The target was a bacterial DUF2604 domain-containing protein. Its binding site spanned several strands, the adjoining loops and a small part of a helix.

Target sequence: MKQPTETSKKAAGQATGSKNEVTFIIVVNGDPVSVVANLNAPLHTVIGKALAESGNVGQPQENWELKDAAGNVLDASKKIEGLGFAAGTKLFLSLKAGAAG

Starting antibody Fv: VH: QVQLVQSGAEVKKPGSSVKVSCKASGGTFSGVSMSWVRQAPGQGLEWMGRIRPSSGYANYAQKFQGRVTITADKSTSTAYMELSSLRSEDTAVYYCARGSEEGEELLLVFAYWGQGTLVTVSS VL: DIQMTQSPSSVSASVGDRVTITCRASQGILSDVAWYQQTPGKAPKLLIYASDTLDSGVPSRFSGSGSGTDFTLTISSLQPEDFATYYCQQYLSRFRTFGPGTKVDIK

In silico complex, binder last:
């Protein structure tokens, strides 16, 4: 039996040549998951990956918002590269107000 | 404001199962994860696993994999922990615990705890 | 699993003393450590998260520091109500782990 681990949250994919990946720690309702994303992709690709990795299948992506540690809602249409995130950056994914009721 | 109220103490025989409940009030039930932590007499705290009620997704510490099942009922805002194949070393106080929605980082730590449920396993 | 150790296992101190408790992780955990206080017969209480951030209502005599693998909890002037056991906990992983605890006895 293989134990899942979060130790791979360190800066994977930034080590060699044309590497254009960044690793995030995405917190889904208090549940941290590691997500590797392409710097050339929009930030919303992180949302889809985090929901899949954390077992939130079938939940519409538009019902979720991504926030920084200060609680600021991020514009998920922006390209990741232009946002200046460091590897291992912690972002917070939660249902939008009113989405659950 | 958030309160976690657990079911009462239990006395069990070896080889049986126990199911402890944790009823939440205040805050949202689906906006957080609920963990279970146990403490044997005179010993430290031991994380057993957690559930995210919004999805029903649960993860367990390796030590308990195969013996523990954590579930949640959103309609009653209640989480459950069931431990099977009990042995004397399972005698412990079992706590439910969750984060706080008052800050993003606080979602990751145990800001609220239930009162604890003593489970005694004796032959 | 990320293993957490604590030292000392126990300490006896007088009211007004400075008490320092250390916690070490088996691998880097950034600043993802929390500290809990537990008095006998009670559930643990969150004191500090993110290594150095006091939870609301926690007295300022408590402080935390450290990053990577080495962390400390300091009580600057021990009070009678601080008699308790203190636990560190890593939360970098979804598989949380606690340190073994440090018992603080008041002389």
């Amino acid at each position: 039996m293989k134990q899942p681990t979060e130790t791979s949250k360190k800066a994977a994919g930034q080590a060699t040549g044309s590497k254009n990946e960044v690793t995030f720690i995405i917190v889904v309702n208090g549940d941290p998951v590691s997500v590797v994303a392409n710097l050339n992709a929009p930030l919303h690709t992180v949302i889809g990956k985090a929901l899949a990795e954390s077992g939130n299948v079938g939940q519409p992506q538009e019902n979720w918002e991504l926030k920084d540690a200060a609680g600021n809602v991020l514009d998920a249409s922006k390209k990741i590269e232009g946002l200046g995130f460091a590897a291992g950056t912690k972002l917070f994914l939660s249902l939008k107000a009113g989405a659950a009721g | 404001q958030v309160q976690l109220v657990q079911s009462g103490a239990e006395v069990k025989k070896p080889g049986s199962s126990v199911k402890v409940s944790c009823k939440a009030s205040g805050g949202t039930f689906s906006g957080v994860s609920m963990s279970w932590v146990r403490q044997a007499p005179g010993q430290g705290l031991e994380w057993m696993g957690r559930i995210r009620p919004s999805s029903g997704y649960a993860n367990y510490a390796q030590k308990f994999q195969g013996r523990v099942t954590i579930t949640a009922d959103k309609s009653t805002s209640t989480a459950y922990m069931e431990l099977s194949s009990l042995r004397s070393e399972d005698t412990a106080v079992y706590y439910c615990a969750r984060g706080s929605e008052e800050g993003e980082e606080l979602l990751l730590v145990f800001a609220y705890w239930g009162q604890g449920t003593l489970v005694t396993v004796s032959s | 699993d990320i293993q957490m150790t604590q030292s000392p296992s126990s300490v006896s101190a007088s009211v007004g003393d400075r008490v320092t408790i250390t916690c070490r992780a088996s691998q880097g955990i950034l600043s993802d450590v929390a500290w809990y206080q537990q008095t006998p017969g009670k559930a643990p209480k969150l004191l500090i998260y993110a290594s150095d951030t006091l939870d609301s209502g926690v007295p300022s005599r408590f402080s935390g520091s450290g990053s990577g693998t080495d962390f400390t909890l300091t009580i600057s002037s021990l009070q009678p109500e601080d008699f308790a056991t203190y636990y560190c906990q890593q939360y970098l992983s979804r598989f949380r782990t606690f340190g073994p605890g440090t018992k603080v006895d008041i002389k």

All structures and binding changes here were computed, not measured in the lab. Numbering is sequential along each chain; binder residues are labelled heavy or light, and all others are the target's.

At the start, heavy Ser33 hydrogen-bonded to the Asn29 backbone, while heavy Arg50, heavy Arg52 and light Arg94 formed salt bridges with Asp31. Heavy Leu108 lay against a patch including Val27, Pro32 and Phe92. Heavy Glu105 and light Asp32 paired with Lys90.

## Round 1

With heavy Ser30Tyr, Arg52Asn and Leu108Phe, predicted binding was greatly diminished. No reliable pose emerged, so the cause was unclear. Asparagine could not have kept heavy Arg52's salt bridge to Asp31, but either new aromatic ring might also have interfered.

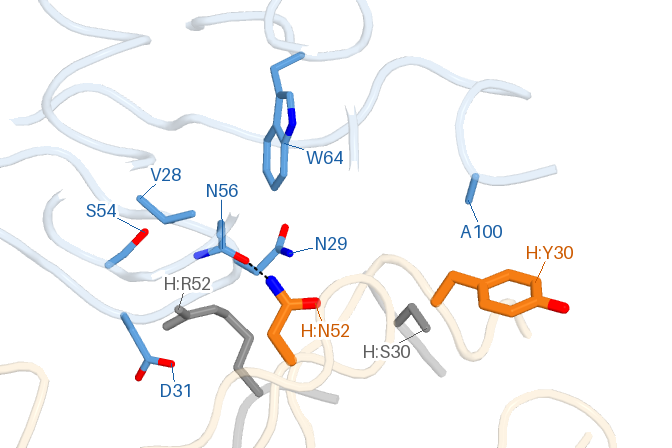
Heavy Arg52Asn and Ser30Tyr near Asn29, Asp31 and target Ser54, with old side chains gray, new ones orange and target residues blue. Each close-up shows one of several predicted models, with close polar atoms joined by dashes; the discussion ignores those that don't recur across predictions.

## Round 2

Heavy Glu104Gln and Leu107Gln with light Arg94Ser were predicted to improve recognition, and all were carried forward. Heavy Gln104 gave up the Lys67 salt bridge but stayed against Ala69, Gly71 and Phe92, while heavy Gln107 only grazed the target. Light Ser94 kept the Pro32 contact without the bridge to Asp31.

The pose shifted: heavy Arg52 also lost its Asp31 bridge, while heavy Ser33 gained a hydrogen bond to Asp31 and heavy Ser54 one to Asn56. Some starting salt bridges thus seemed dispensable, though no single edit could be credited.

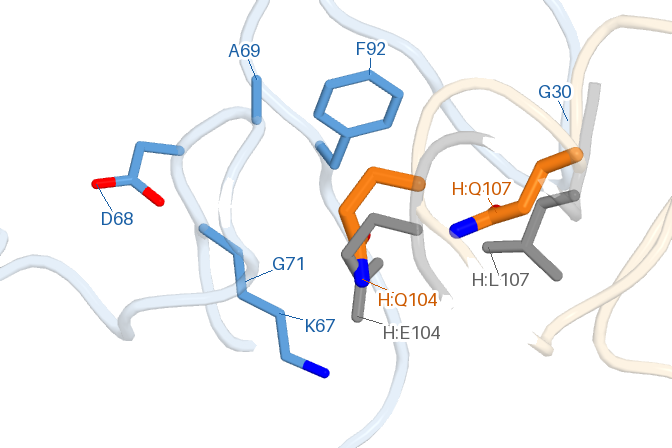
Heavy Glu104Gln and Leu107Gln near Gly30, Lys67, Ala69, Gly71 and Phe92.

## Round 3

For heavy Arg50Asp, binding was expected to be weaker than in the best design so far. The arginine's salt bridge to Asp31 gave way to two neighboring carboxylates, which probably repelled each other. Nearby hydrogen bonds to Asn29 and Asn56 were also lost.

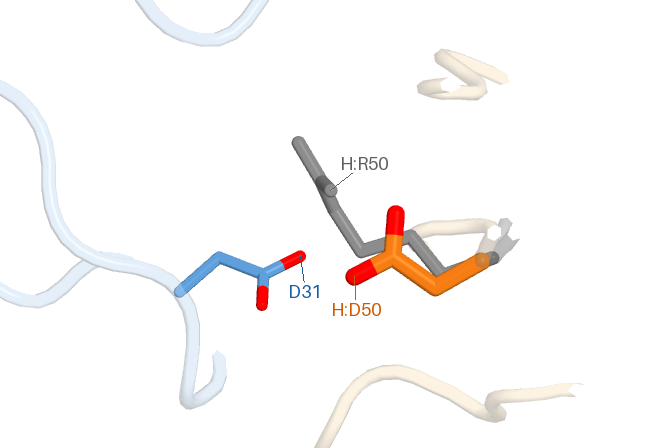
Heavy Arg50Asp beside Asp31.

## Round 4

Heavy Arg52Ile and Ser55Thr increased computed affinity, and both were kept. Heavy Ile52 still rested on Asn29, without the arginine's hydrogen bond to the Val28 backbone or its contact with target Ser54. Heavy Thr55 lay against Asn56 as the serine had, and heavy Ser54 lost its hydrogen bonds. These losses did not explain the gain; perhaps compact, branched side chains fitted this CDR-H2 loop better.

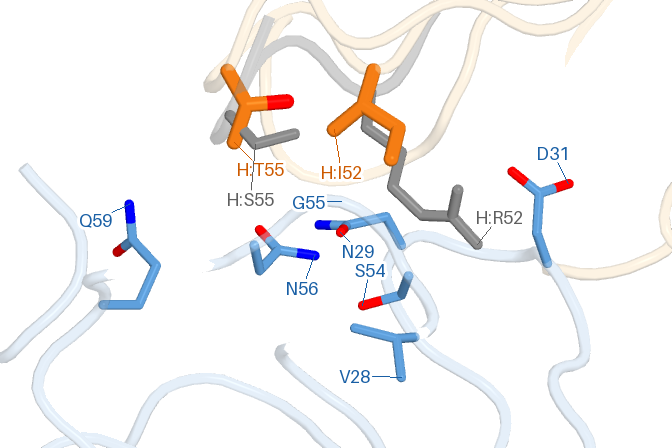
Heavy Arg52Ile and Ser55Thr near Val28, Asn29, target Ser54 and Asn56.

## Round 5

The prediction for heavy Gly31Lys was essentially unchanged binding, and the edit was not kept. Both residues hydrogen-bonded to Asn29 through the backbone, which probably left the added side chain little to do.

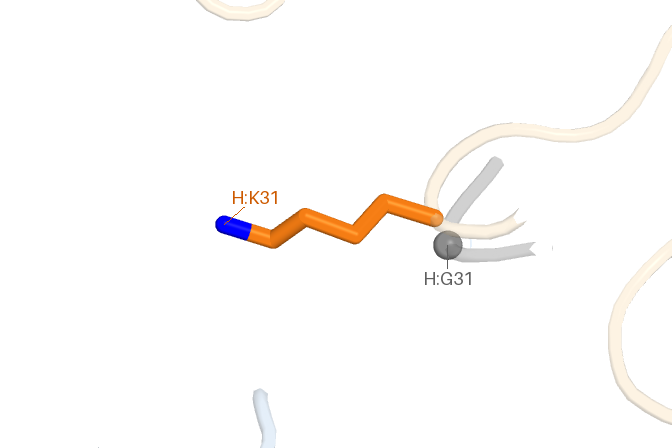
Heavy Gly31Lys, with no target residue close enough to be drawn.

## Round 6

The variant with heavy Ser54Leu, heavy Leu108Phe and light Asp32Phe showed far poorer modelled binding. Heavy Leu54 reached Gln59, Trp64 and Leu95, and heavy Phe108 covered much the same patch as the leucine. Light Phe32 leaned on Ile25 and Lys90 but could not form the aspartate's salt bridge. Losing that charge pair or fitting a bulkier ring might have outweighed the added packing.

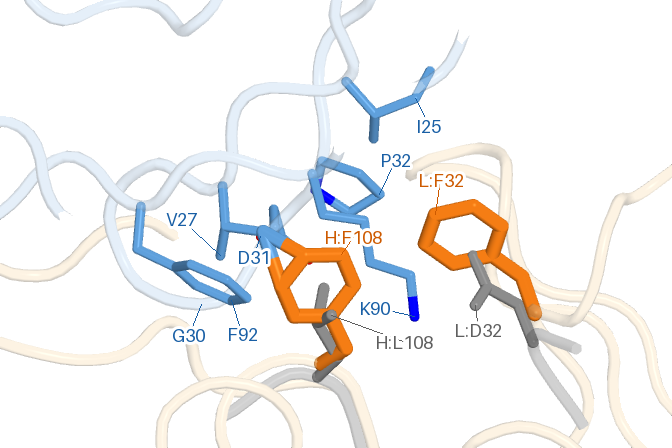
Heavy Leu108Phe and light Asp32Phe near Ile25, Val27, Pro32, Lys90 and Phe92.

## Round 7

In the presence of heavy Ser33Asp, predicted binding fell sharply. The backbone-to-backbone bond with Asn29 survived, but the serine's hydrogen bond to Asp31 was replaced by a negative charge beside that carboxylate. Repulsion was the likely cause, as in round 3.

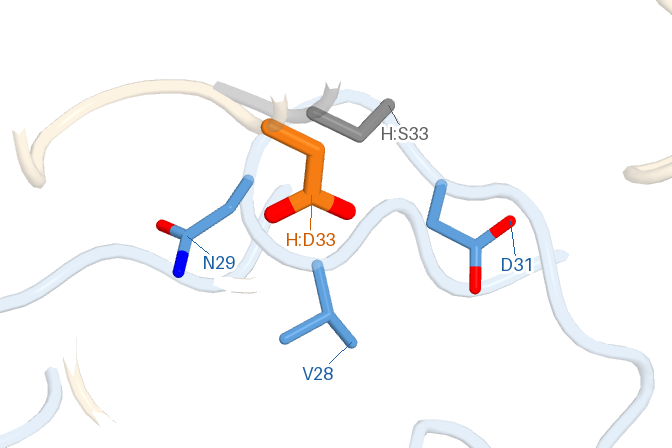
Heavy Ser33Asp near Val28, Asn29 and Asp31.

## Round 8

Made alone, heavy Ser54Leu was predicted to improve recognition and joined the best design so far. The serine had only brushed Asn29 and Asn56, whereas leucine settled against Gln59, Trp64 and Leu95, probably burying nonpolar surface. Heavy Thr55 also gained a hydrogen bond to the Gly55 backbone. The loss in round 6 therefore seemed to involve one or both phenylalanines.

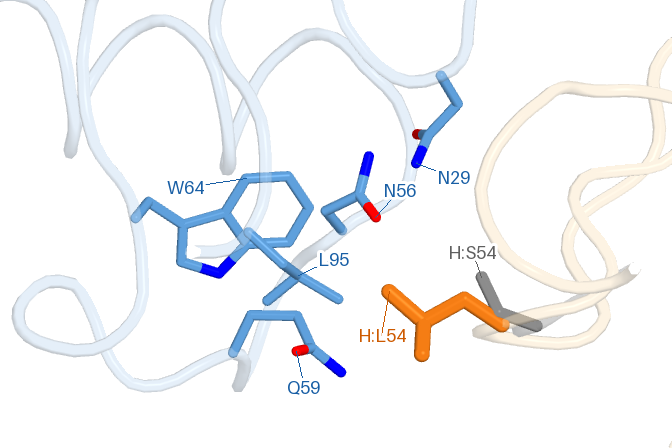
Heavy Ser54Leu near Asn29, Asn56, Gln59, Trp64 and Leu95.

## Round 9

For heavy Glu105Asp with Gln107Leu, weaker binding was expected. Aspartate kept the charge but was one methylene shorter, and the salt bridge to Lys90 disappeared. Heavy position 107 hardly met Gly30 and Phe92 with either side chain, so lost reach was the likelier explanation, although it was not isolated.

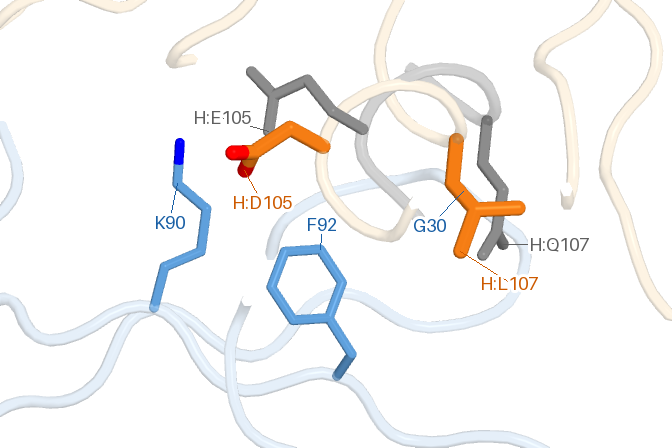
Heavy Glu105Asp and Gln107Leu near Gly30, Lys90 and Phe92.

## Round 10

Heavy Leu108Ile roughly matched the best design so far in computed affinity and was not retained. Leucine had touched Val27, Asp31, Pro32 and Lys90; isoleucine kept only Val27. An aliphatic contact there may have been sufficient, or heavy Tyr57's regained contact with target Ser54 may have compensated.

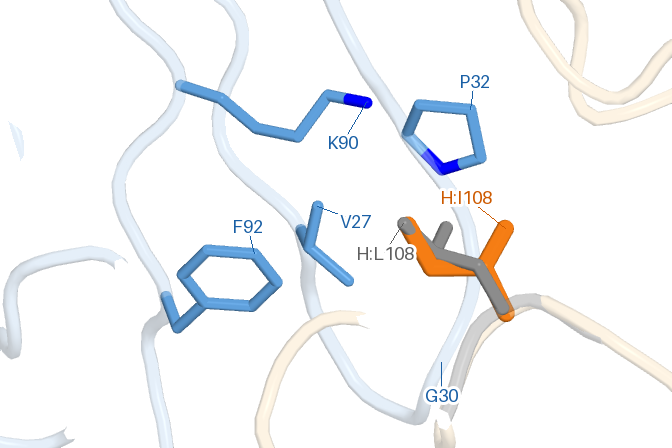
Heavy Leu108Ile near Val27, Pro32, Lys90 and Phe92, with the old binder laid onto the new pose.

## Round 11

Heavy Arg50Lys was predicted to leave binding about the same, and arginine stayed. Lysine preserved both the packing and the salt bridge with Asp31, suggesting that positive charge mattered more than the shape of the group carrying it.

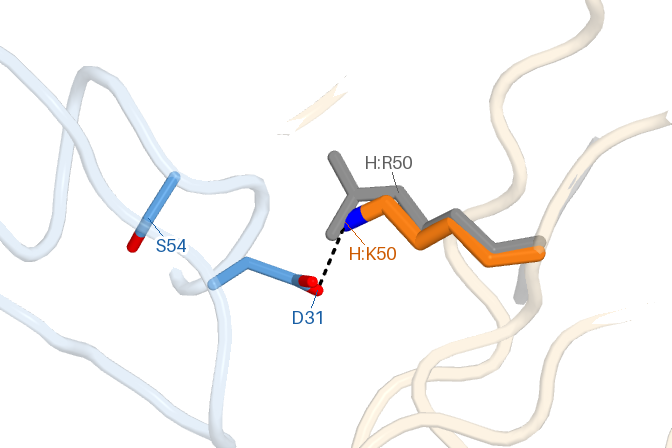
Heavy Arg50Lys near Asp31 and target Ser54.

## Round 12

The light Ser93Arg variant showed little change in modelled binding and was set aside. Like serine, arginine only skimmed Pro32, and its charge found no partner on the target.

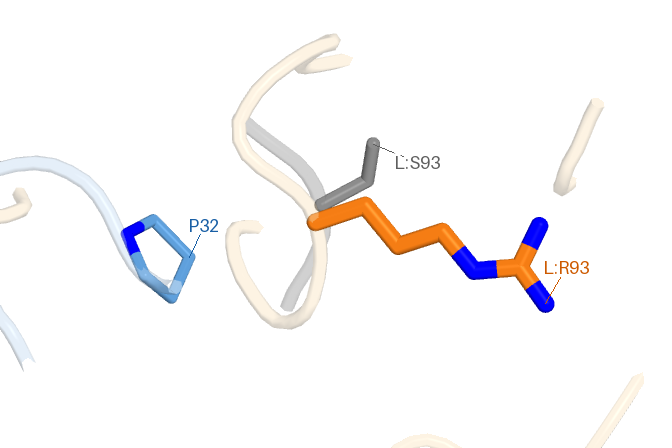
Light Ser93Arg beside Pro32.

## Round 13

With heavy Ser33Asn, heavy Thr55Ala and light Asp32Glu, predicted binding was greatly diminished. Heavy Asn33 kept a hydrogen bond to the Asn29 backbone but lost the backbone-to-backbone pairing and the bond to Asp31. Heavy Ala55 no longer bonded to Gly55, while light Glu32 still paired with Lys90. The pose shifted, and the lost hydrogen bonds plausibly contributed to the drop.

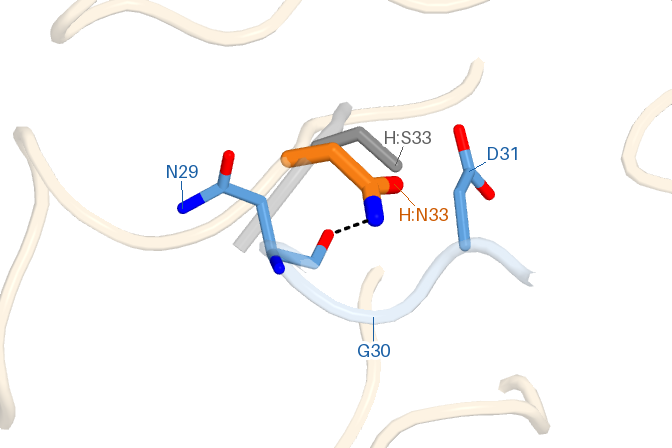
Heavy Ser33Asn near Asn29, Gly30 and Asp31.

## Round 14

With heavy Arg50His, heavy Leu108Phe and light Arg96Lys, recognition was predicted to deteriorate severely. The variant could not be placed with confidence. Both arginines had formed salt bridges with Asp31, and light Arg96 had also bonded to the Gly30 backbone. Mostly neutral histidine might have weakened that network, but the edits could not be separated.

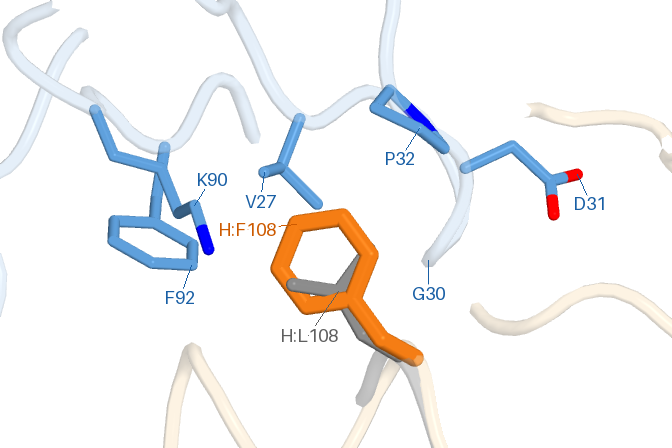
Heavy Leu108Phe near Val27, Pro32, Lys90 and Phe92, with the variant laid onto the earlier design's pose.

## Round 15

For heavy Ser33Asp with Glu105Gln, binding was expected to be far weaker. There was no dependable pose to inspect. The aspartate had already been costly alone, and neutral glutamine would also have forfeited the Lys90 salt bridge.

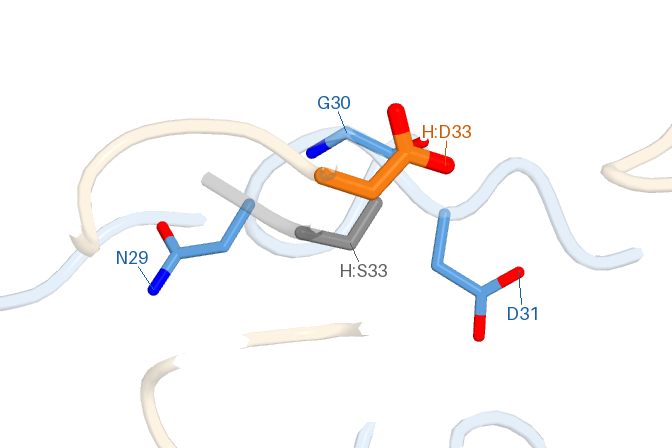
Heavy Ser33Asp near Asn29, Gly30 and Asp31.

## Round 16

Heavy Ser33Lys greatly decreased computed affinity. Lysine lay against Gly30 and formed a salt bridge with Asp31, but the serine's hydrogen bonds to Asn29 were gone, and heavy Leu54 lost touch with Leu95. Since acidic and basic replacements both fared badly, small size and hydrogen-bond geometry seemed to matter more here than complementary charge.

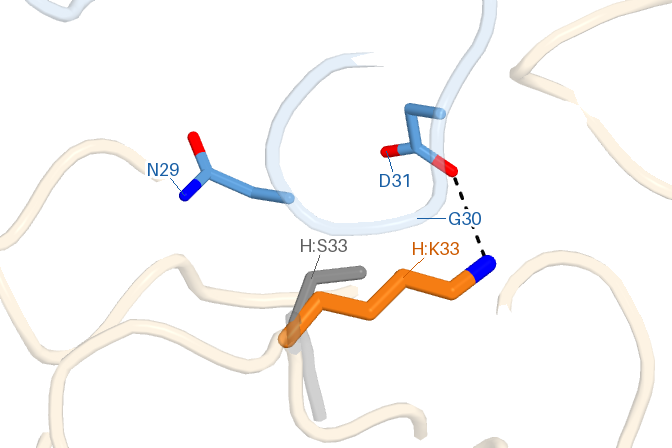
Heavy Ser33Lys near Asn29, Gly30 and Asp31.

## Round 17

The prediction for heavy Gly31Ala, Ile52Leu and Leu108Phe was much weaker binding. The pose was too uncertain to show what became of heavy Ile52's packing on Asn29 or heavy Leu108's on Val27. Every variant containing heavy Phe108 had fared far worse, hinting that the ring fitted poorly, but it was never tried alone.

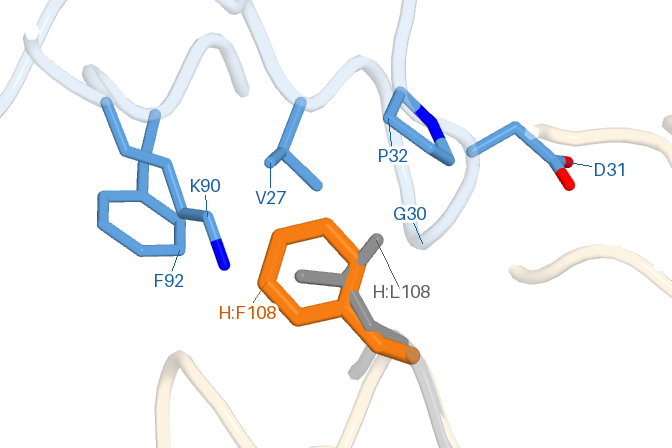
Heavy Leu108Phe near Val27, Pro32, Lys90 and Phe92.

## Round 18

The light Ser93Ile variant showed about the same modelled binding and was not kept. Isoleucine made only glancing contact with Pro32, as serine and arginine had, consistent with a tolerant position at the rim.

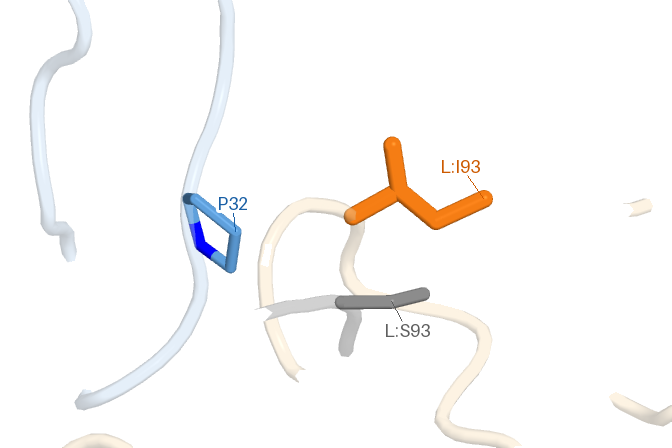
Light Ser93Ile beside Pro32.

## The final design

The best design overall came from round 8. It carried heavy Arg52Ile, Ser54Leu, Ser55Thr, Glu104Gln and Leu107Gln, plus light Arg94Ser. Its interface was confidently modelled, and its predicted binding was far better than the starting design's.

Final sequence: VH: QVQLVQSGAEVKKPGSSVKVSCKASGGTFSGVSMSWVRQAPGQGLEWMGRIIPLTGYANYAQKFQGRVTITADKSTSTAYMELSSLRSEDTAVYYCARGSEEGQELQLVFAYWGQGTLVTVSS VL: DIQMTQSPSSVSASVGDRVTITCRASQGILSDVAWYQQTPGKAPKLLIYASDTLDSGVPSRFSGSGSGTDFTLTISSLQPEDFATYYCQQYLSSFRTFGPGTKVDIK

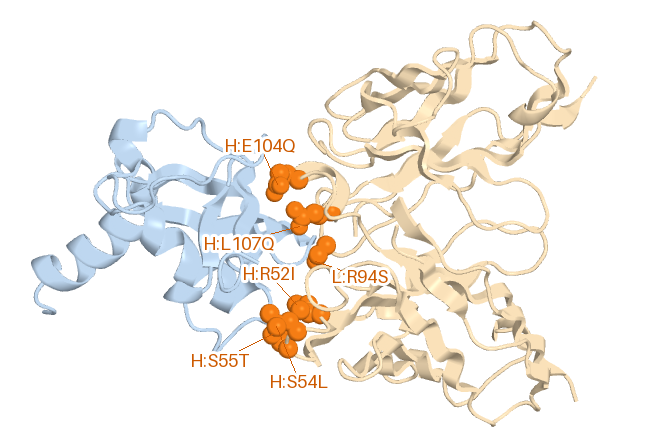
The final complex, with the target pale blue, the binder pale orange and side chains that differ from the start as orange spheres.

## What the predictions favored

The predictions favored a close polar fit around Asn29, Gly30 and Asp31. This meant serine at heavy 33 and arginine or lysine at heavy 50, with light Arg96 also engaging Gly30 and Asp31. At Lys90 they favored acidic partners within reach, heavy Glu105 and light Asp32, although neither was edited alone.

For packing, they favored leucine at heavy 54 against Trp64 and Leu95, the only gain traced to a single edit, and leucine or isoleucine at heavy 108 against Val27. Heavy Ile52 and Thr55 were favored as a pair, and heavy Gln104, heavy Gln107 and light Ser94 as a group. Heavy 31 and light 93 tolerated single edits without benefit.

The predictions argued against placing negative charge beside Asp31 or enlarging heavy Ser33, even to gain a salt bridge. Less certainly, they also disfavored giving up the Lys90 salt bridges or putting phenylalanine at heavy 108.